Mutational analysis of a minibinder against an Acinetobacter Sel1 repeat protein

A tyrosine, offering both an aromatic ring for packing and a hydroxyl for hydrogen bonding, stands out on the helical surface studied here. It belongs to the target, a Sel1 repeat family protein from an unclassified Acinetobacter, and shares the site with hydrophobic and charged side chains. The binder is a helical minibinder of 83 residues. All structures and binding outcomes below are predictions, with no laboratory measurement behind them.

Target sequence: MNFRLYFLPLVIVFFLSSCSSSSSEPLILSEQQEKNILNEYKGLLEKKKYEKAYKKLLTLENVNNISSYAKNELGNFYENGIYVDKNLDSALKYYAEAGNENYIPAIYNVGRVRLEQGYYTEAASIFKEIENRFLS

Starting binder sequence: MSAELVLMYATLAGRVSDDPELRREAGRFVLELRLRGLSIEEILERARRRLAEIEARPDASDEDRARYRRFVEAVEAILRVLE

A model of the two together, with the target as the first chain:
């Protein structure tokens, strides 16, 4: 009985130390690492390996400087039903999250989807805002 | 930056055109004139005036006329959203 109890506390402490160390490092990528990851993802799309592509995007949501791109791509998967069932609510959620990170392509995608849904005043406001950012 | 606006405009033109190059051409036309400060109405009038000139030319082919007509329709589709 004592043998199991001694190992249990030791395993918990080691596990917690590993988690803490792991969570502090994965947020920084070089430009070359970013390019390689994006090229790998695009290669999966070209080969129509959509399950692998989707799962890769899930791991990239938390990666600095790629998070907005990955969320926007996840939005595309849900909008078009690629590997996952088509779900416009999930698509708009992912686009909005990327747009809140100031990722202009995702803000555009919100506007486009709202336009397709017939919300013309809302879509026009979004497109005018995008235009103003580039023309001012 | 400006490539992003051309892409946005080209996608809006996709409601009336399946031709990717025509859509981008319409998008560049709108962007160029918006950057010069032209209003939506001025851009539309300019596109329609050029179409009328092309349609009036005896040396323009039927294909040229039809393509420019589709170009103007693409410009109109973009500007309708921004109006």
């Amino acid at each position: 009985m004592n043998f199991r109890l001694y190992f249990l506390p030791l395993v918990i402490v080691f596990f917690l130390s590993s988690c803490s160390s792991s969570s502090s490092e994965p947020l920084i990528l070089s430009e070359q690492q970013e390019k390689n990851i994006l090229n790998e993802y695009k290669g999966l799309l070209e080969k129509k390996k959509y399950e692998k592509a989707y799962k890769k995007l899930l791991t990239l949501e938390n990666v600095n400087n790629i998070s907005s791109y990955a969320k926007n791509e996840l939005g595309n998967f849900y909008e078009n039903g690629i590997y996952v069932d088509k779900n416009l609510d999930s698509a708009l959620k992912y686009y909005a999250e990327a747009g809140n990170e100031n990722y202009i392509p995702a803000i555009y995608n919100v506007g486009r989807v709202r336009l397709e849904q017939g919300y013309y005043t809302e879509a026009a406001s979004i497109f005018k805002e995008i235009e103003n950012r580039f023309l001012s | 930056m400006s490539a992003e606006l051309v892409l946005m405009y080209a996608t809006l033109a996709g409601r009336v055109s399946d031709d990717p190059e025509l859509r981008r051409e319409a998008g560049r036309f709108v962007l160029e004139l918006r950057l010069r400060g032209l209003s939506i109405e001025e851009i539309l009038e300019r596109a329609r005036r050029r179409l009328a000139e092309i349609e009036a030319r005896p040396d323009a082919s039927d294909e040229d006329r039809a393509r420019y007509r589709r170009f103007v329709e693409a410009v109109e589709a973009i500007l309708r959203v921004l109006e």

That tyrosine is Y108, and like every residue numbered above 100 it lies on the target. In the starting model, the binder's first helix supplies most of the interface. M8 rests against Y108, F127 and I130, T11 hydrogen bonds to Y108, and L12 meets F127, while M1, E4 and L5 gather around F134. Target E131 takes a hydrogen bond from binder Y9 and forms a salt bridge with R34 of helix 2. Near the binder's C terminus, V81 touches A124 and E83 makes a backbone hydrogen bond with K128. Each mutant is made from, and compared with, the best binder so far, called the parent.

(1) Changing Y to L at position 9 and R to Y at position 15, both in helix 1, is predicted to be harmful. In the parent, Y9 hydrogen bonds to target E131, and R15 only grazes L115 and Y120. Leucine has no hydroxyl to maintain that bond, which may explain the loss, but the mutant cannot be placed reliably and the two effects cannot be separated. Neither mutation is kept.

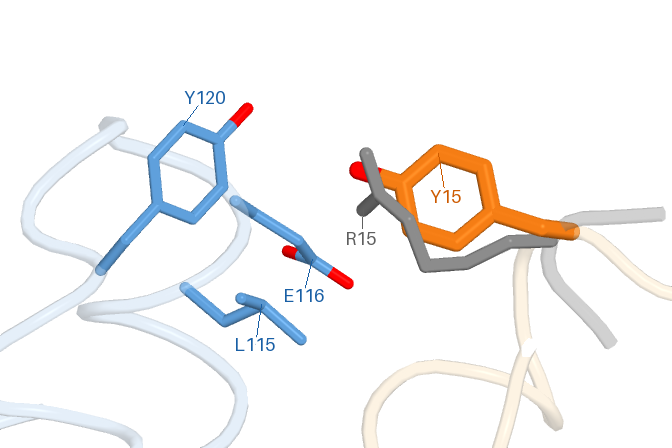
R to Y at position 15, overlaid on the parent's pose, with the old side chain in gray, the new one in orange and target L115, E116 and Y120 in blue. Only one of the repeated predictions is pictured each time, with dashes for its possible hydrogen bonds; the text counts only contacts that most of the models share.

(2) With L to W at position 5 and R to H at position 34, the modelled interaction gets weaker. Binder L5 lies against target E131, F134 and L135, and R34 pairs with E131. No dependable arrangement emerges for the mutant. Tryptophan may be too bulky here, and the shorter, mostly neutral histidine is probably a poor partner for glutamate.

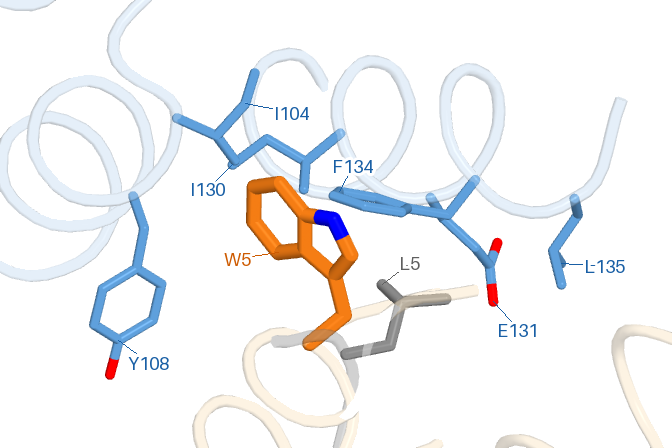
L to W at position 5, overlaid on the parent's pose, with target I104, Y108, I130, E131, F134 and L135.

(3) The single mutation V to L at position 81 comes out ahead in the prediction. This helix 4 residue contacts target A124 both before and after. Leucine reaches farther than valine and favors helices more, so a closer fit or a steadier helix could account for the gain. This mutant becomes the parent.

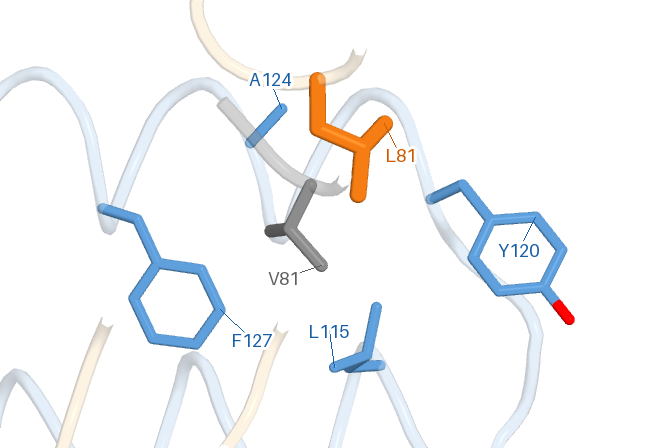
V to L at position 81, with target L115, Y120, A124 and F127.

(4) Combining A to E at position 3 with R to E at position 28 leaves the prediction essentially unchanged. These positions, in binder helices 1 and 2, make no lasting contact with the target in either form, which probably explains why the added negative charge is tolerated. The parent is retained.

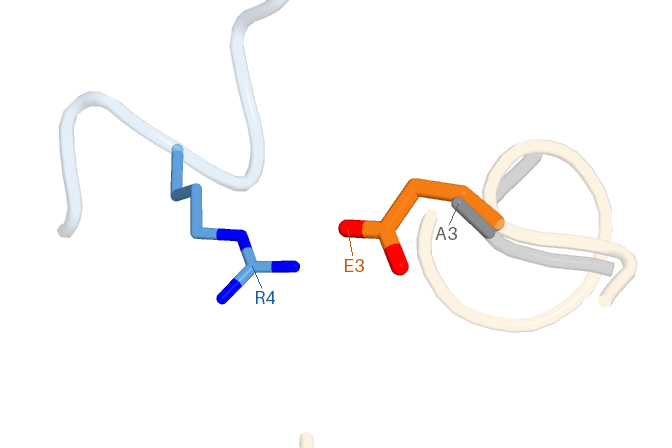
A to E at position 3, with target R4 and the parent overlaid on the mutant's pose.

(5) A mutant carrying L to H at position 81 is far inferior by the score. The parent's leucine sits against target A124, whereas the histidine variant finds no well-defined placement. A polar ring seems ill suited to a spot facing alanine's methyl group, where both valine and leucine are accommodated. L81 stays.

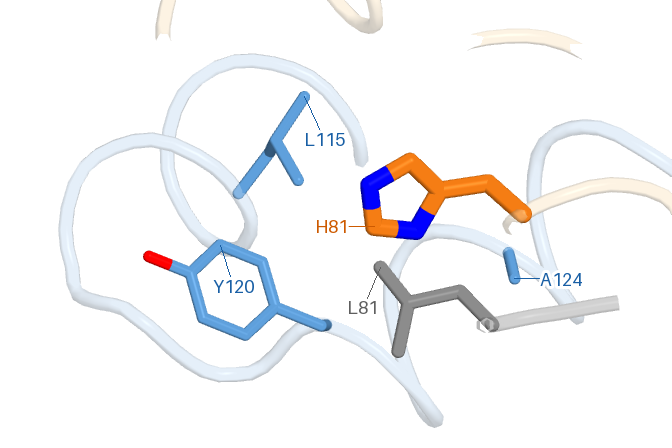
L to H at position 81, with target L115, Y120 and A124.

(6) Together, M to V at position 1 and L to V at position 31 are computed to be strongly unfavorable. In this parent, the terminal M1 has no persistent target contact, and L31 in helix 2 merely brushes L135. Such marginal contacts do not explain the large loss, and the mutant's binding mode is uncertain. Valine might unsettle helix 2, but that is conjecture.

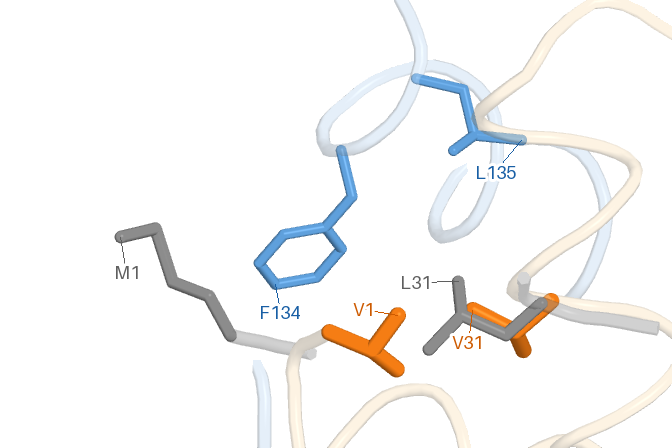
M to V at position 1 and L to V at position 31, overlaid on the parent's pose, with target F134 and L135.

(7) On changing R to M at position 15, the modelled interaction gets much weaker. Binder R15 lies against target L115 and Y120 in the current parent, while the mutant cannot be positioned with confidence. Methionine offers a similarly flexible chain, so the result suggests that arginine's extra reach or charged tip matters. The arginine is retained.

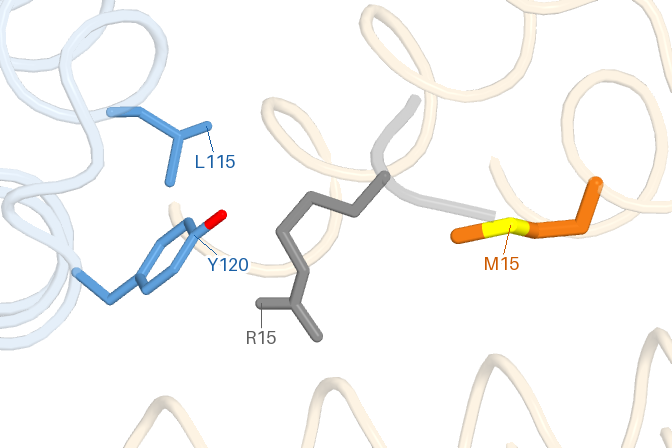
R to M at position 15, overlaid on the parent's pose, with target L115 and Y120.

(8) The mutation M to I at position 8 comes out behind in the prediction. Isoleucine meets the same target residues as methionine: Y108, F127 and I130. Elsewhere, binder T11 gains contact with F127 and binder L82 loses it. The branched side chain may shift how the helices sit, although this exchange does not clearly explain the decline. The parent is unchanged.

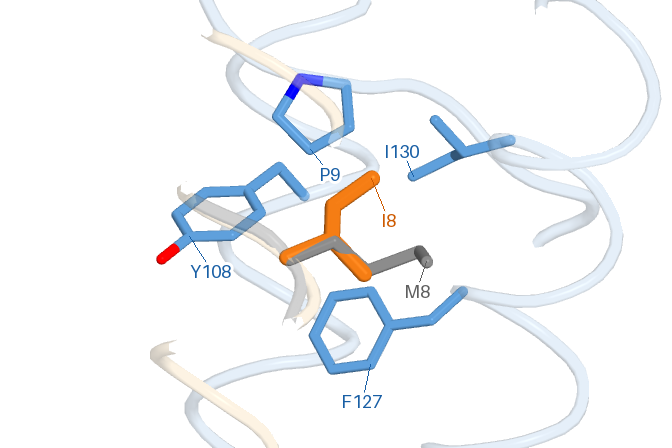
M to I at position 8, with target P9, Y108, F127 and I130 and the parent overlaid on the mutant's pose.

(9) The combination of E to M at position 4, M to I at position 8 and R to Q at position 36 is far superior by the score. Where E4 touched only target F134, M4 spans I104, Y108 and F134. I8 keeps its position's partners, F127 again trades binder L82 for T11, and position 36 in helix 2 has no stable target contact in either form. Since I8 alone was unfavorable, replacing a carboxylate with a nonpolar chain over this hydrophobic patch is a plausible source of the gain, though no mutant isolates it. All three mutations pass into the new parent.

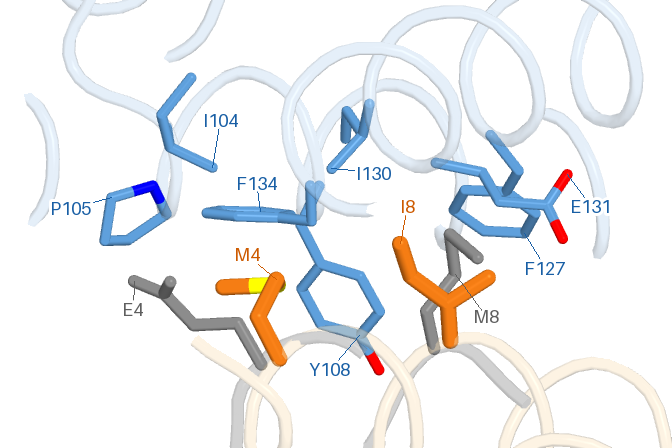
M to I at position 8 and E to M at position 4, with target I104, P105, Y108, F127, I130, E131 and F134.

(10) Made alone, A to E at position 3 is predicted to be harmless but brings no advantage. Neither side chain engages the target consistently, in agreement with mutant 4. Adjacent helical residues point in different directions, which may be why this position is indifferent while its neighbor M4 lies in the interface. Alanine is kept.

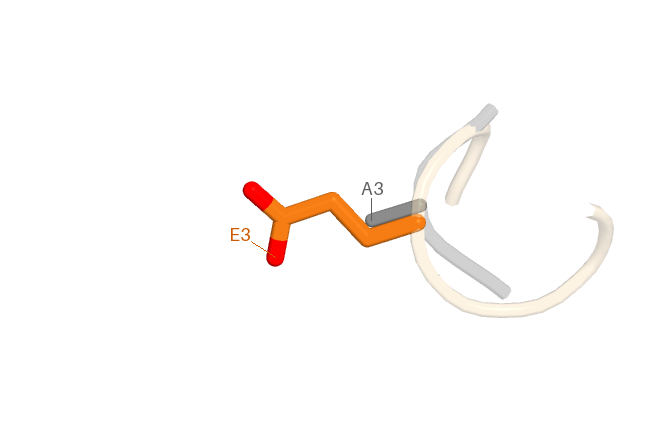
A to E at position 3, with no target residue near enough to be shown.

(11) Introducing L to K at position 5, L to F at position 12 and R to M at position 34 is computed to be highly unfavorable. In the parent, L5 contacts target E131, F134 and L135, L12 contacts L115 and F127, and R34 forms the salt bridge to E131. The mutant yields no trustworthy complex. A charge beside hydrophobic residues, an oversized ring and the removal of the ion pair could each contribute, and all three mutations are discarded.

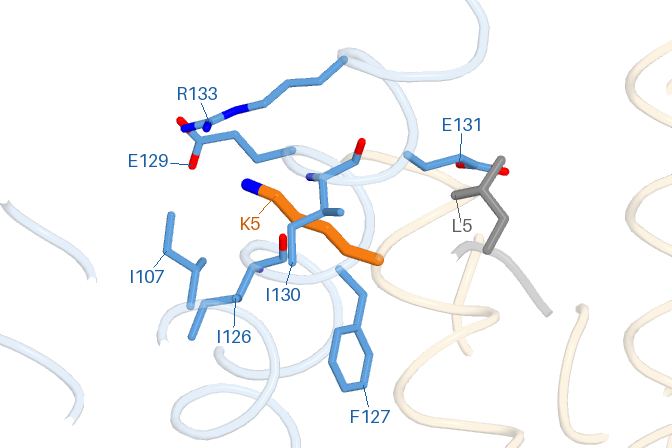
L to K at position 5, overlaid on the parent's pose, with target I107, I126, F127, E129, I130, E131 and R133.

(12) Repeated in the present parent, R to M at position 15 comes out far behind in the prediction. Methionine still touches target L115, as arginine did, but other contacts shift. Binder S2 picks up F134, while L5 loses L135, T11 loses F127 and L12 loses L115. Taken with mutant 7, this suggests that arginine helps seat helix 1 in a way that nonpolar contact alone does not reproduce.

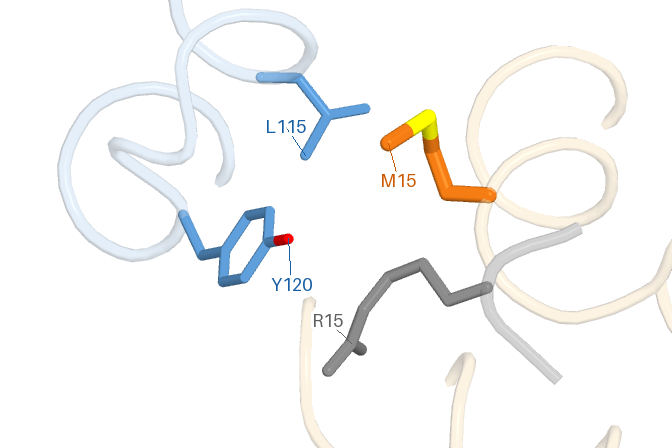
R to M at position 15, with target L115 and Y120 and the parent overlaid on the mutant's pose.

(13) By the score, R to Q at position 50 is about level with the parent. This residue lies in binder helix 3, where neither arginine nor glutamine holds a contact with the target. Its positive charge appears dispensable, but the mutation is not adopted.

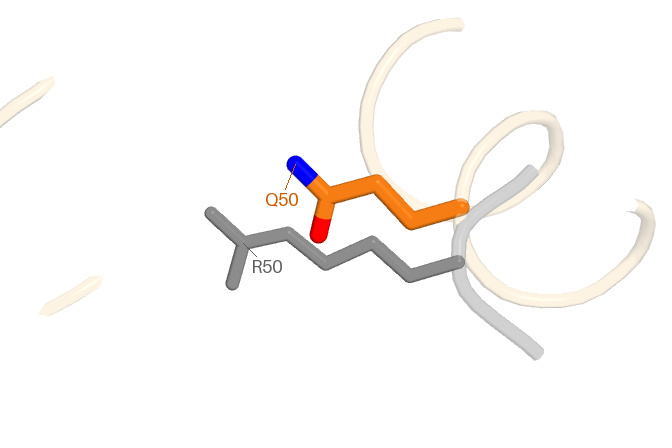
R to Q at position 50, with no target residue within drawing range.

(14) The exchange of T to V at position 11 is predicted to be harmful. Threonine hydrogen bonds to target Y108 and also lies against Y108, R112 and F127. Valine preserves the aromatic contacts but gives up the hydrogen bond and R112. Because the two side chains are nearly alike in shape, the missing hydroxyl is the likely cause. T11 remains.

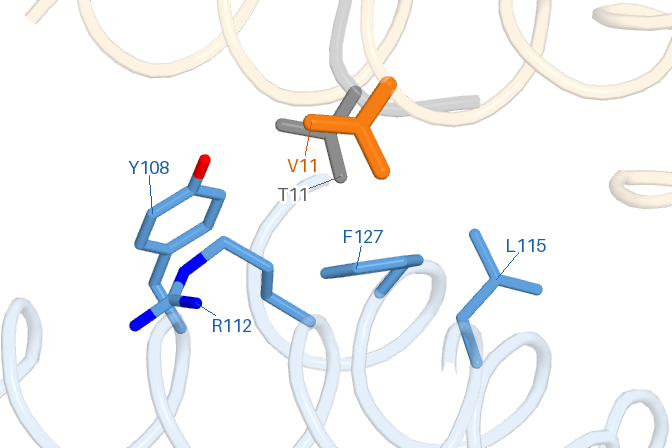
T to V at position 11, with target Y108, R112, L115 and F127.

(15) With L to W at position 7, T to V at position 11 and L to Y at position 31, the modelled interaction gets far weaker. The parent's L7 and T11 both engage target Y108, and L31 lightly touches L135. The mutant's placement is too uncertain to assign contacts. Valine at position 11 is already unfavorable alone, and the two large rings may add crowding, though their separate effects are unknown.

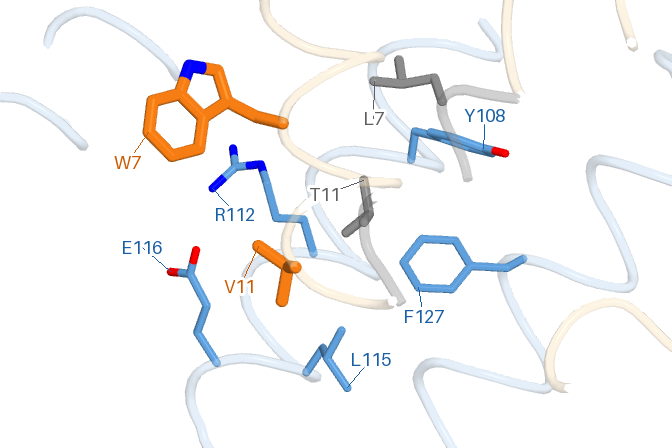
T to V at position 11 and L to W at position 7, with target Y108, R112, L115, E116 and F127.

(16) Pairing L to I at position 12 with R to E at position 28 is predicted to be helpful. L12 touched target L115 and F127, whereas I12 touches only F127, and position 28 still has no regular partner on the target. Binder T11 also loses F127, and L35 loses L135, so the contacts do not explain the gain. The neutral result of mutant 4, which included E28, points tentatively to isoleucine. Both mutations are carried forward.

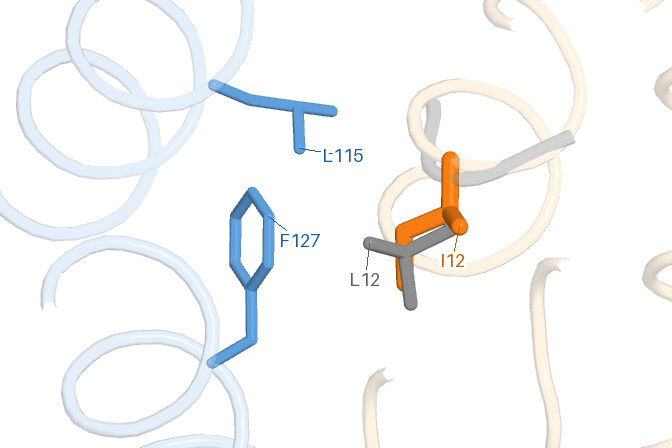
L to I at position 12, with target L115 and F127.

(17) The mutation I to F at position 8 is computed to be severely unfavorable. Isoleucine fits among target Y108, F127 and I130, while phenylalanine keeps the aromatic partners but loses I130. The rigid ring probably fits poorly in a space that methionine and isoleucine can both occupy. The parent stands.

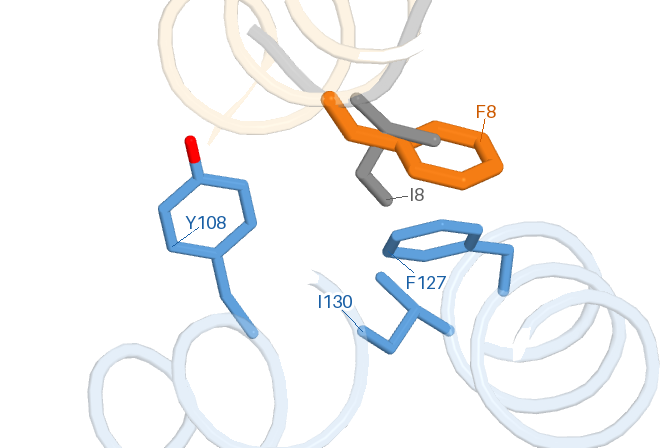
I to F at position 8, with target Y108, F127 and I130.

The best design overall is mutant 16, which is far superior to the starting binder by the score and has a confidently predicted interface. It carries E to M at position 4, M to I at position 8, L to I at position 12, R to E at position 28, R to Q at position 36 and V to L at position 81.

Final binder sequence: MSAMLVLIYATIAGRVSDDPELRREAGEFVLELRLQGLSIEEILERARRRLAEIEARPDASDEDRARYRRFVEAVEAILRLLE

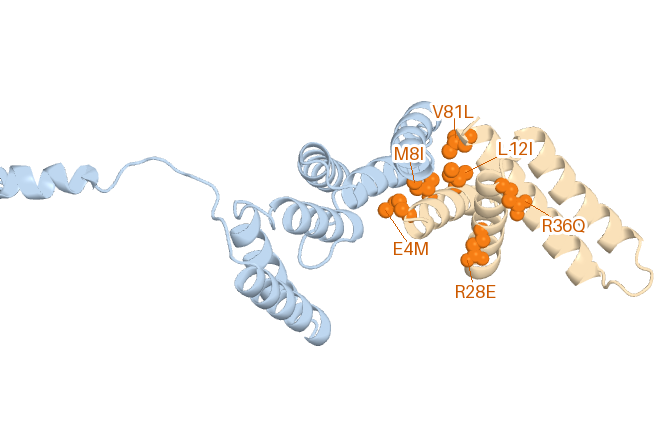
The final complex, with the target in pale blue, the binder in pale orange and the side chains that differ from the start as orange spheres.

The predictions favor a binder whose first helix lays aliphatic side chains across the target's aromatic surface. In the best design, M4 spans I104, Y108 and F134, L5 covers F134 and L135, L7 flanks Y108, and I8 and I12 meet F127. Isoleucine at position 8 is supported only in combination, since methionine fares better in the direct comparison. In helix 4, position 81 favors leucine over valine opposite A124, and strongly over histidine.

Around this core, the models favor specific polar groups: a threonine hydroxyl at position 11 for Y108, and arginine at position 15 beside L115 and Y120. Binder Y9 and R34, the partners of target E131, also appear worth preserving, although neither is mutated alone. The predictions argue against phenylalanine at position 8, valine at 11, methionine at 15 and histidine at 81. On the weaker evidence of combined mutations, they also discourage large rings at positions 5, 7, 12 and 31, lysine at 5, and the pair of valines at 1 and 31. Charge changes away from the interface, as at binder positions 3 and 50, make little predicted difference.